The target, a bacterial DNA-binding helix-turn-helix protein, had the sequence: MVKKTYNIDVVLQALSDPTRRQVIERLGMGPASVSDLAAPFSMAMPSFMQHLDILESAQLIYTEKVGRVRICYLNQNPFSVMESWLQVQKSLWETRLNQLDSFLLKTKGKKI

The starting design, a 77-residue minibinder, had the sequence: SPRRRRLSAEEVEADLARLRELAPRAKELLANPSALFYFLFPDFPEPGPGPFYLLDPAVGREFRETIAEIAEILRRQ

Computed backbone of the complex, before any changes:
């Protein structure tokens, strides 16, 4: 089984732009055509396509032709991987802080 | 004598008292997803409209400062 690897720096750079974040938000609600995704923005189509290229290169979206229309889909996998990684980091910090709490309780009772 | 020398009993007790203030604050901040997110990615831009608008970089800065002070105190113990 091939494990998908996502470069978190590439993902975060792809998400650092407000246009790309709004595209991701819209695709979270379901698939959309390129023209539907572009409609809220007042930029030329070639400029908008560069944003989609960045998202696709970061593996955050994928596209498929359905008839004559190119449909964009959200790729859930990198978001699930990032969420899982963040939960592991949070658990490690919780453990460290709980160990500190235990230490501090022991020292509080040692004064005579 | 140099500040690198062993802490006095009074200095140890002051450090422990400070840790008892900082540890609960760090735990409270960690419950907010913004704390860890911006602690790990401090240069991620402030959110605009969209799914990231709930992330608050000020929470991340406070968490980082709190953890840094805890770490410094623990290093001296």
């Amino acid at each position: 089984m091939v494990k998908k690897t996502y470069n978190i720096d590439v993902v975060l750079q792809a998400l650092s732009d407000p246009t790309r974040r709004q595209v991701i938000e819209r695709l979270g609600m379901g698939p959309a055509s390129v023209s539907d995704l572009a409609a809220p923005f007042s930029m030329a189509m070639p400029s908008f396509m560069q944003h989609l290229d960045i998202l696709e290169s970061a593996q955050l979206i994928y596209t498929e032709k359905v008839g004559r229309v190119r449909i964009c889909y959200l790729n859930q996998n990198p978001f699930s991987v990032m969420e899982s990684w963040l939960q592991v980091q949070k658990s490690l910090w919780e453990t460290r802080l709980n160990q500190l709490d235990s230490f501090l309780l022991k020292t509080k009772g040692k004064k005579i | 004598s140099p500040r690198r020398r062993r802490l006095s009993a009074e200095e140890v007790e002051a450090d422990l008292a400070r840790l008892r203030e900082l540890a609960p604050r760090a735990k409270e901040l960690l419950a907010n997803p913004s704390a860890l997110f911006y602690f790990l990615f401090p240069d991620f831009p402030e959110p605009g409209p969209g799914p990231f608008y709930l992330l608050d970089p000020a929470v991340g800065r406070e968490f980082r400062e709190t953890i840094a002070e805890i770490a410094e105190i623990l290093r001296r113990q």

The site was largely helical. It combined an N-terminal stretch of the target, including I8, L12 and L15, with a long C-terminal stretch in which W85, W93, L97, L100 and L104 lay among polar and charged residues. All structures and binding effects described here came from computation, not measurement.

In round 1, K27R and L36M left the design a stronger predicted binder. R27, in the binder's first helix, kept the lysine's packing on target L97, hydrogen bond to N98 and salt bridge with D101. In the second helix, M36 lay against target Q89 and W93, where leucine had met Q89 and K90. Flexible methionine may have suited the tryptophan ring, although neither substitution was tested alone. Both were carried into the parent sequence, the best design so far.

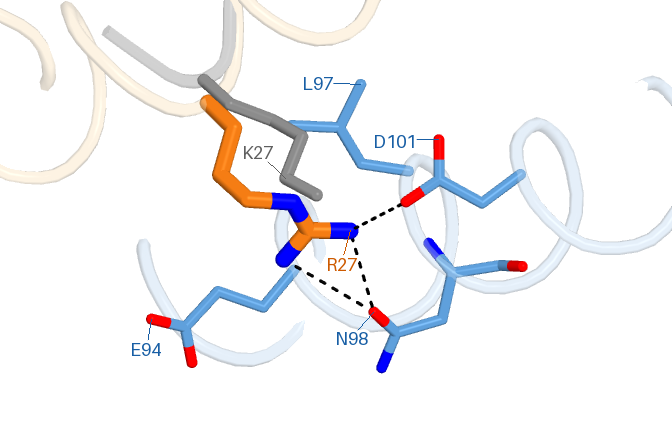
K27R is shown with the old side chain in gray, the new one in orange, and target E94, L97, N98 and D101 in blue. Dashes in these pictures mark polar contacts in a single prediction; a bond that most other predictions lack is treated as absent in the text.

Round 2 assessed L40F with P47G, and the variant was predicted to bind more strongly than the parent sequence. F40, in the second helix, covered target W85 and Q89 as leucine had. Loop position 47 made no lasting contact either way, but nearby P49 moved from target E25 onto the hydrophobic L12, L15 and M82, so glycine may have let the loop resettle. Both substitutions were kept.

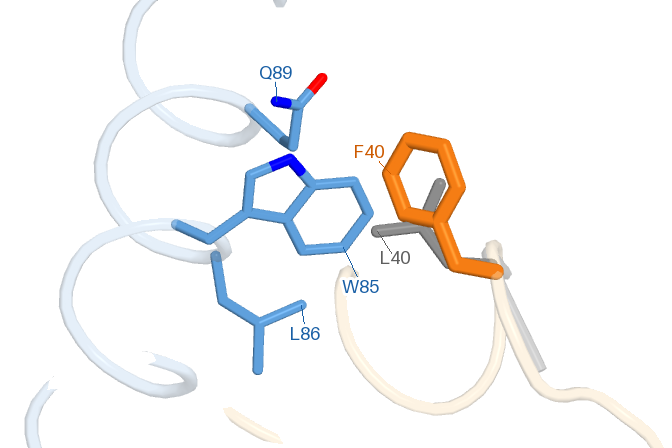
L40F is shown beside target W85, L86 and Q89.

Round 3 considered F37T and F52Y, which greatly worsened predicted binding. In the second helix, F37 had rested on target L12 and L86, whereas threonine only grazed L86, probably leaving a hydrophobic space underfilled. In the binder's loop, Y52 retained target F79 but lost Q76.

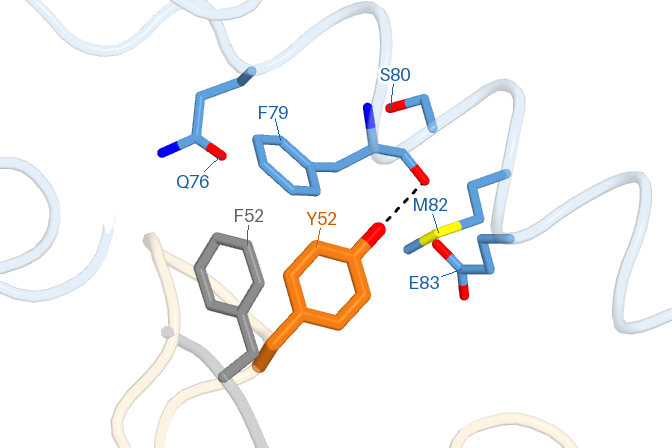
F52Y is shown near target Q76, F79 and M82.

Relative to the parent sequence, L16Y and R20W in round 4 made the modelled interaction neither stronger nor weaker, and were not adopted. In the first helix, Y16 kept target F103 and T107, while W20 gave up the arginine's hydrogen bond to T107 and added packing on L105. The loss and gain may have offset each other.

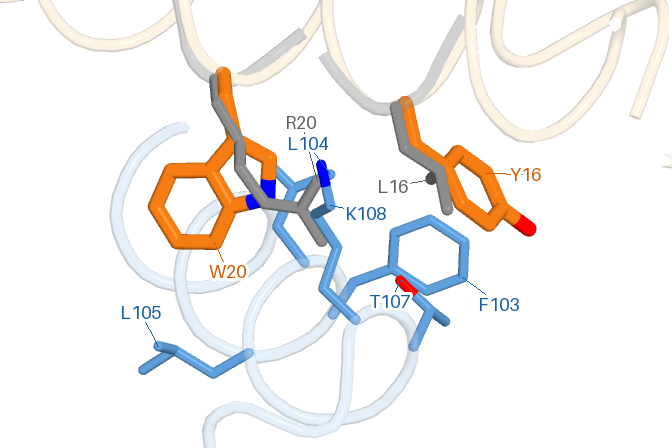
R20W and L16Y are shown with target F103, L104, L105, T107 and K108.

With F41M and P51S in round 5, predicted affinity fell. The ring of binder F41 had spanned target I8, L12 and W85, but methionine reached only L12. Further along the loop, S51 exchanged the proline's packing on target I24 and F79 for contact with E25, including a backbone hydrogen bond. That bond apparently could not replace the lost hydrophobic burial.

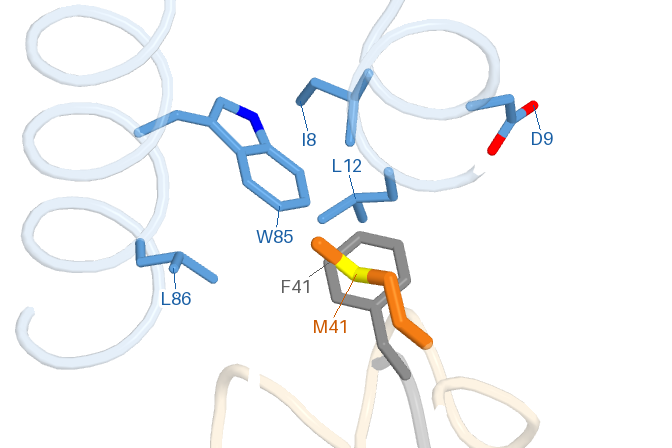
F41M is shown near target I8, L12 and W85.

In round 6, R27G and P45Y left the design a weaker predicted binder. Glycine lost the hydrogen bond to target N98, the salt bridge with D101 and most of the contact with L97, and may also have loosened the helix. Loop residue Y45 lay against target R21 as proline had, making position 27 the likelier cause.

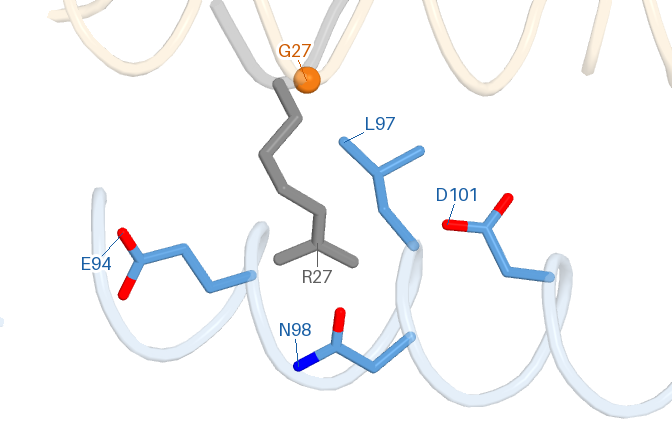
R27G is shown beside target L97, N98 and D101.

The variant assessed in round 7, L30E with F52L, was computed to bind less strongly than the parent sequence. L30, in the first helix, had nestled among target K90, W93 and E94. Glutamate formed a salt bridge with K90 and reached L97, but lost W93 and brought its charge close to E94, plausibly a poor exchange. Binder L52 also lost the phenylalanine's hold on target Q76 and F79.

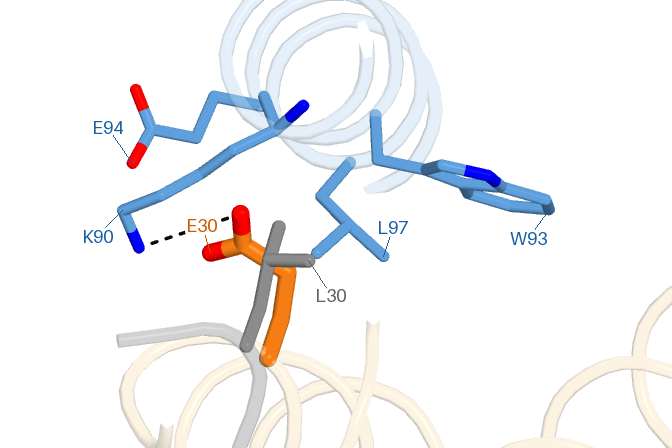
L30E is shown among target K90, W93, E94 and L97.

Round 8 considered A26Q and I67Y, which left predicted binding about the same and were not kept. Q26 in the first helix still met target L97, and Y67 in the third still met W93. Both positions seemed to accept larger side chains without finding new partners.

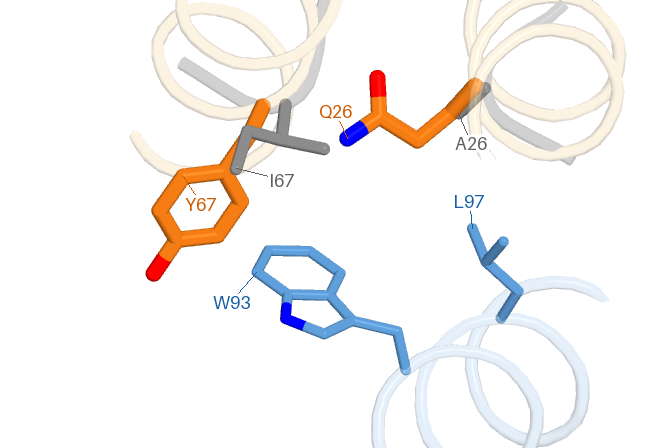
I67Y and A26Q are shown with target W93 and L97.

Relative to the parent sequence, F37T and F40A in round 9 made the predicted interaction far weaker. The two rings had covered target L12, W85, L86 and Q89, whereas each replacement merely brushed L86. Binder F44 also slipped off target L15 and S16, suggesting that shrinking this face of the second helix disturbed the adjoining loop.

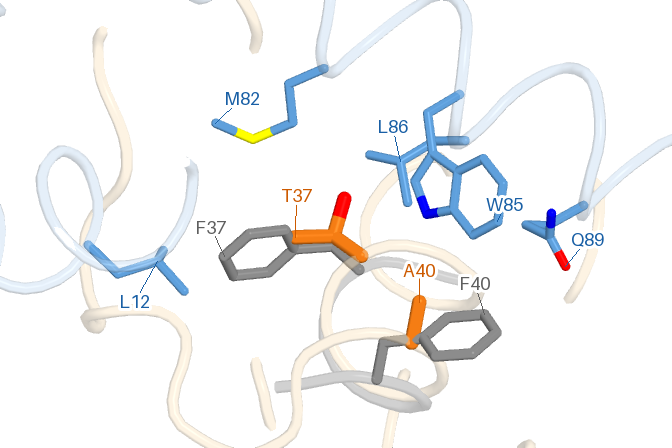
F40A and F37T are shown near target L12, W85, L86 and Q89.

With R27Y and A31Q in round 10, predicted affinity fell sharply. Tyrosine could not reproduce the arginine's salt bridge with target D101, while binder A31 had scarcely reached target K90. The variant could not be placed reliably on the target, so its contacts offered no explanation.

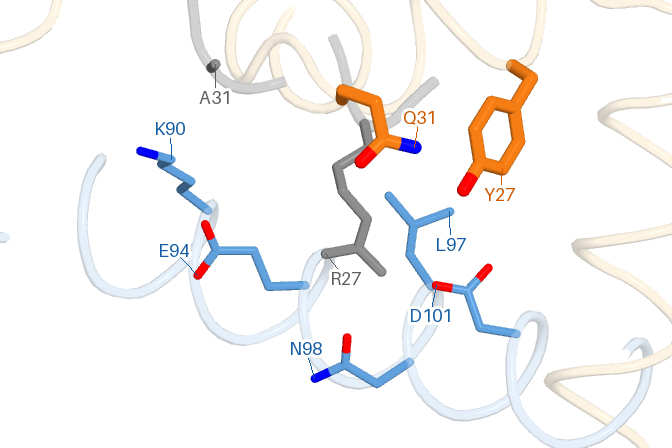
R27Y and A31Q are laid onto the earlier design's pose, near target K90, L97, N98 and D101.

In round 11, F63V and I67A left the design a much weaker predicted binder. Both third-helix residues had leaned on target W93; A67 still did, but V63 fell short. Binder I70 lost target L100 as well. Bulk here probably helped to enclose the tryptophan and seat the helix.

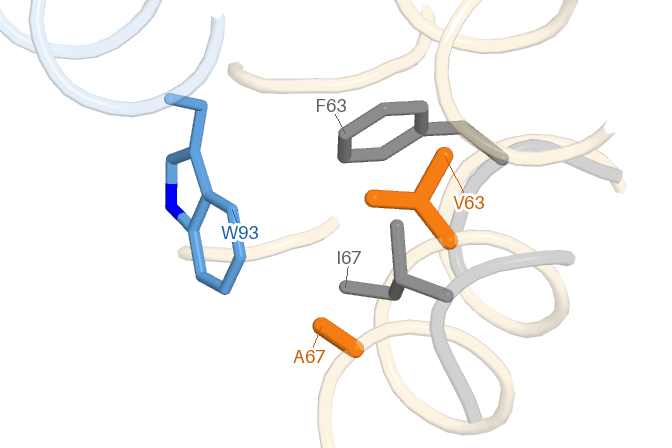
I67A and F63V are shown beside target W93.

Round 12 assessed V59I with E65A, and the variant was predicted to bind about as strongly as the parent sequence, which was retained. Neither third-helix position engaged the target consistently before or after, in keeping with that result.

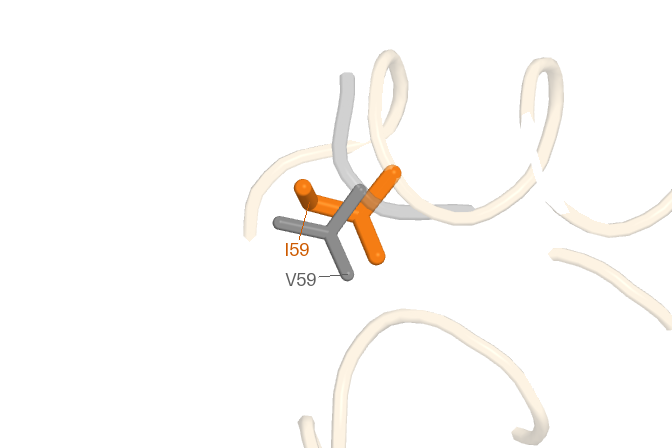
V59I is shown with no target residue close enough to be drawn.

Round 13 considered L7R, R27K, M36P and F37L, which greatly worsened modelled binding. Loop position 7 remained outside the interface, K27 kept the arginine's partners, and L37 still reached target L12 and L86. P36, however, only skimmed the surface where methionine had covered target Q89, K90 and W93. Proline may have distorted the second helix, and the smaller side chain at 37 may have added to the loss.

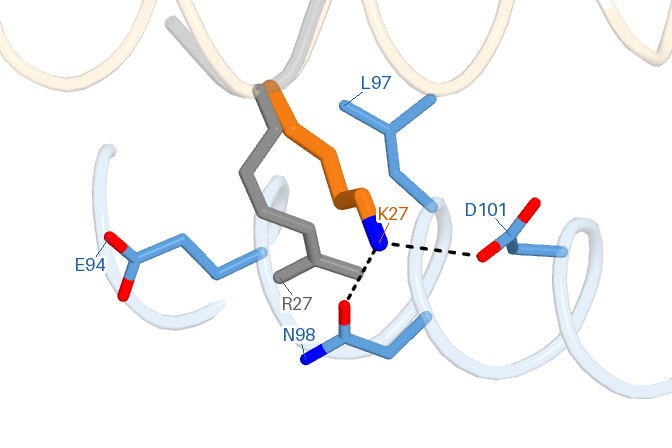
R27K is shown beside target L97, N98 and D101.

Relative to the parent sequence, M36I and F40L in round 14 made no clear difference to the predicted interaction, and were not adopted. I36 kept target Q89 but lost K90 and W93, while L40 preserved the packing on W85 and Q89. An aromatic ring at binder position 40 therefore seemed dispensable, which cautioned against crediting round 2 to L40F alone.

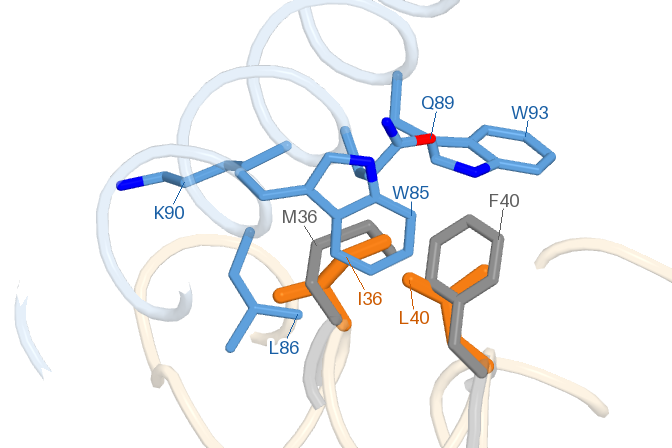
M36I and F40L are shown with target W85, Q89, K90 and W93.

With M36A, F37G, F52Y and R64L in round 15, predicted affinity dropped steeply. No dependable bound arrangement emerged, so the new contacts were unknown. Third-helix R64 had not engaged the target, but truncating positions 36 and 37 removed side chains that had covered target L12, L86, Q89, K90 and W93, a plausible cause.

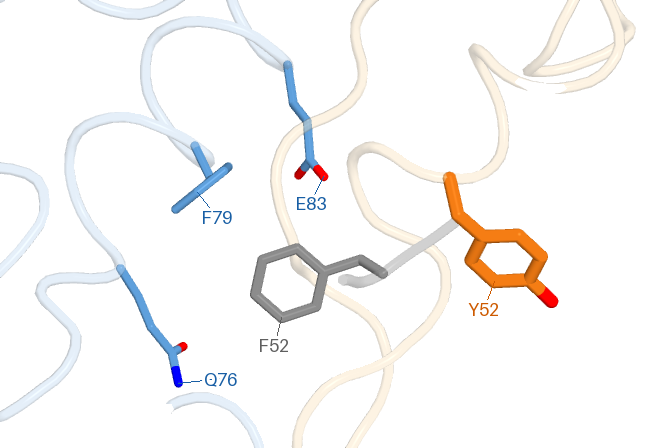
F52Y is laid onto the earlier design's pose, near target Q76, F79 and E83.

In round 16, M36T and F37M left the design a far weaker predicted binder. T36 kept target K90 but lost Q89 and W93, and M37 kept L86 while trading L12 for M82. Since reduced contact at position 36 had been tolerated in round 14, the loss of the ring at 37 seemed the likelier explanation, though threonine's polarity could have contributed.

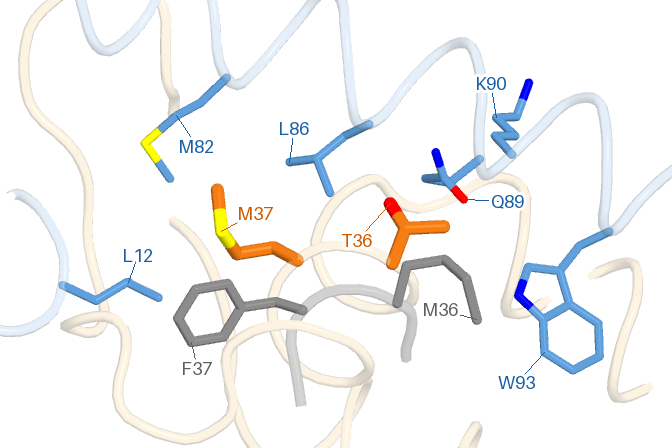
M36T and F37M are shown with target L12, M82, L86, Q89, K90 and W93.

Round 17 assessed A23E, E46A, L54E and I73L, and the variant was predicted to bind more strongly than the parent sequence. E23, in the first helix, kept the alanine's contact with target L100 and extended to D101, despite their like charges. The other positions, in the loop and third helix, stayed off the target. Binder R27 gained a hydrogen bond to the backbone of target L97, while binder P49 left target L12 and L15. These mixed changes did not clearly explain the gain. All four substitutions were carried forward.

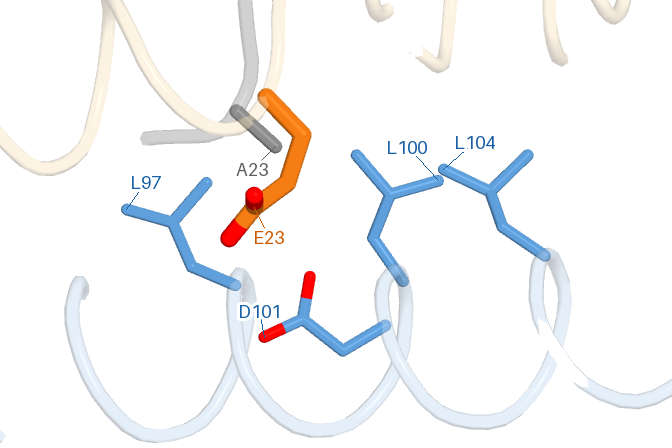
A23E is shown near target L97, L100, D101 and L104.

Round 18 considered L30G and F52A, which greatly worsened predicted binding. G30 lost target W93 and E94 and hardly reached K90, while A52 gave up F79 and M82. Both truncations probably exposed nonpolar surface, and glycine may also have destabilized the first helix.

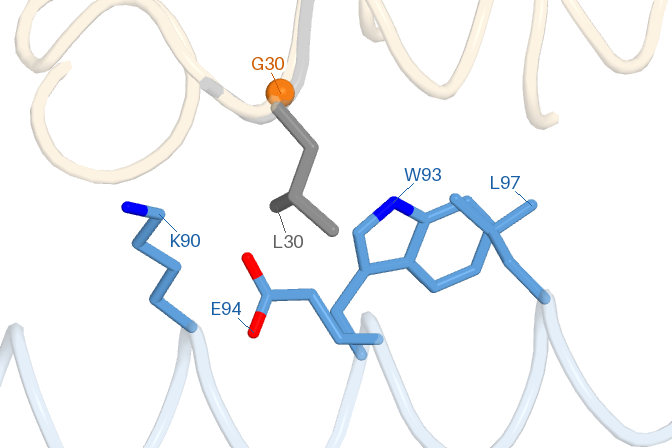
L30G is shown among target K90, W93, E94 and L97.

The best design overall came from round 17 and was predicted to bind far better than the starting design. It carried A23E, K27R, L36M, L40F, E46A, P47G, L54E and I73L, giving the sequence: SPRRRRLSAEEVEADLARLRELEPRARELLANPSAMFYFFFPDFPAGGPGPFYELDPAVGREFRETIAEIAELLRRQ

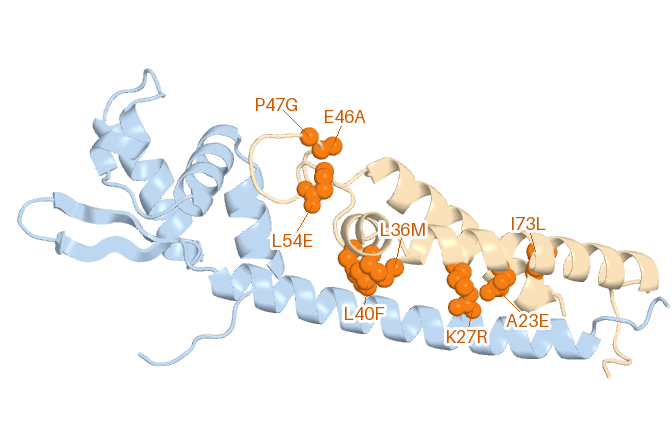
The final complex is shown with the target in pale blue, the binder in pale orange, and the side chains that differ from the start as orange spheres.

Because substitutions were made in groups, the preference at each position remained an inference. The predictions favored a broad hydrophobic face on the binder: phenylalanine at 37 against target L12 and L86, at 41 against I8, L12 and W85, and at 52 against F79. They also favored bulk around target W93, supplied by binder L30, F63 and isoleucine or tyrosine at 67. Methionine or isoleucine served at binder position 36, and phenylalanine or leucine at 40. The main polar anchor was a long, positively charged side chain at binder position 27, facing target N98 and D101. The predictions disfavored shrinking these residues to glycine or alanine, placing proline at 36, or trading hydrophobic packing for polar contacts at 30 and 51. Most consistently, every variant that replaced binder F37, even with leucine or methionine, was predicted to bind far more weakly.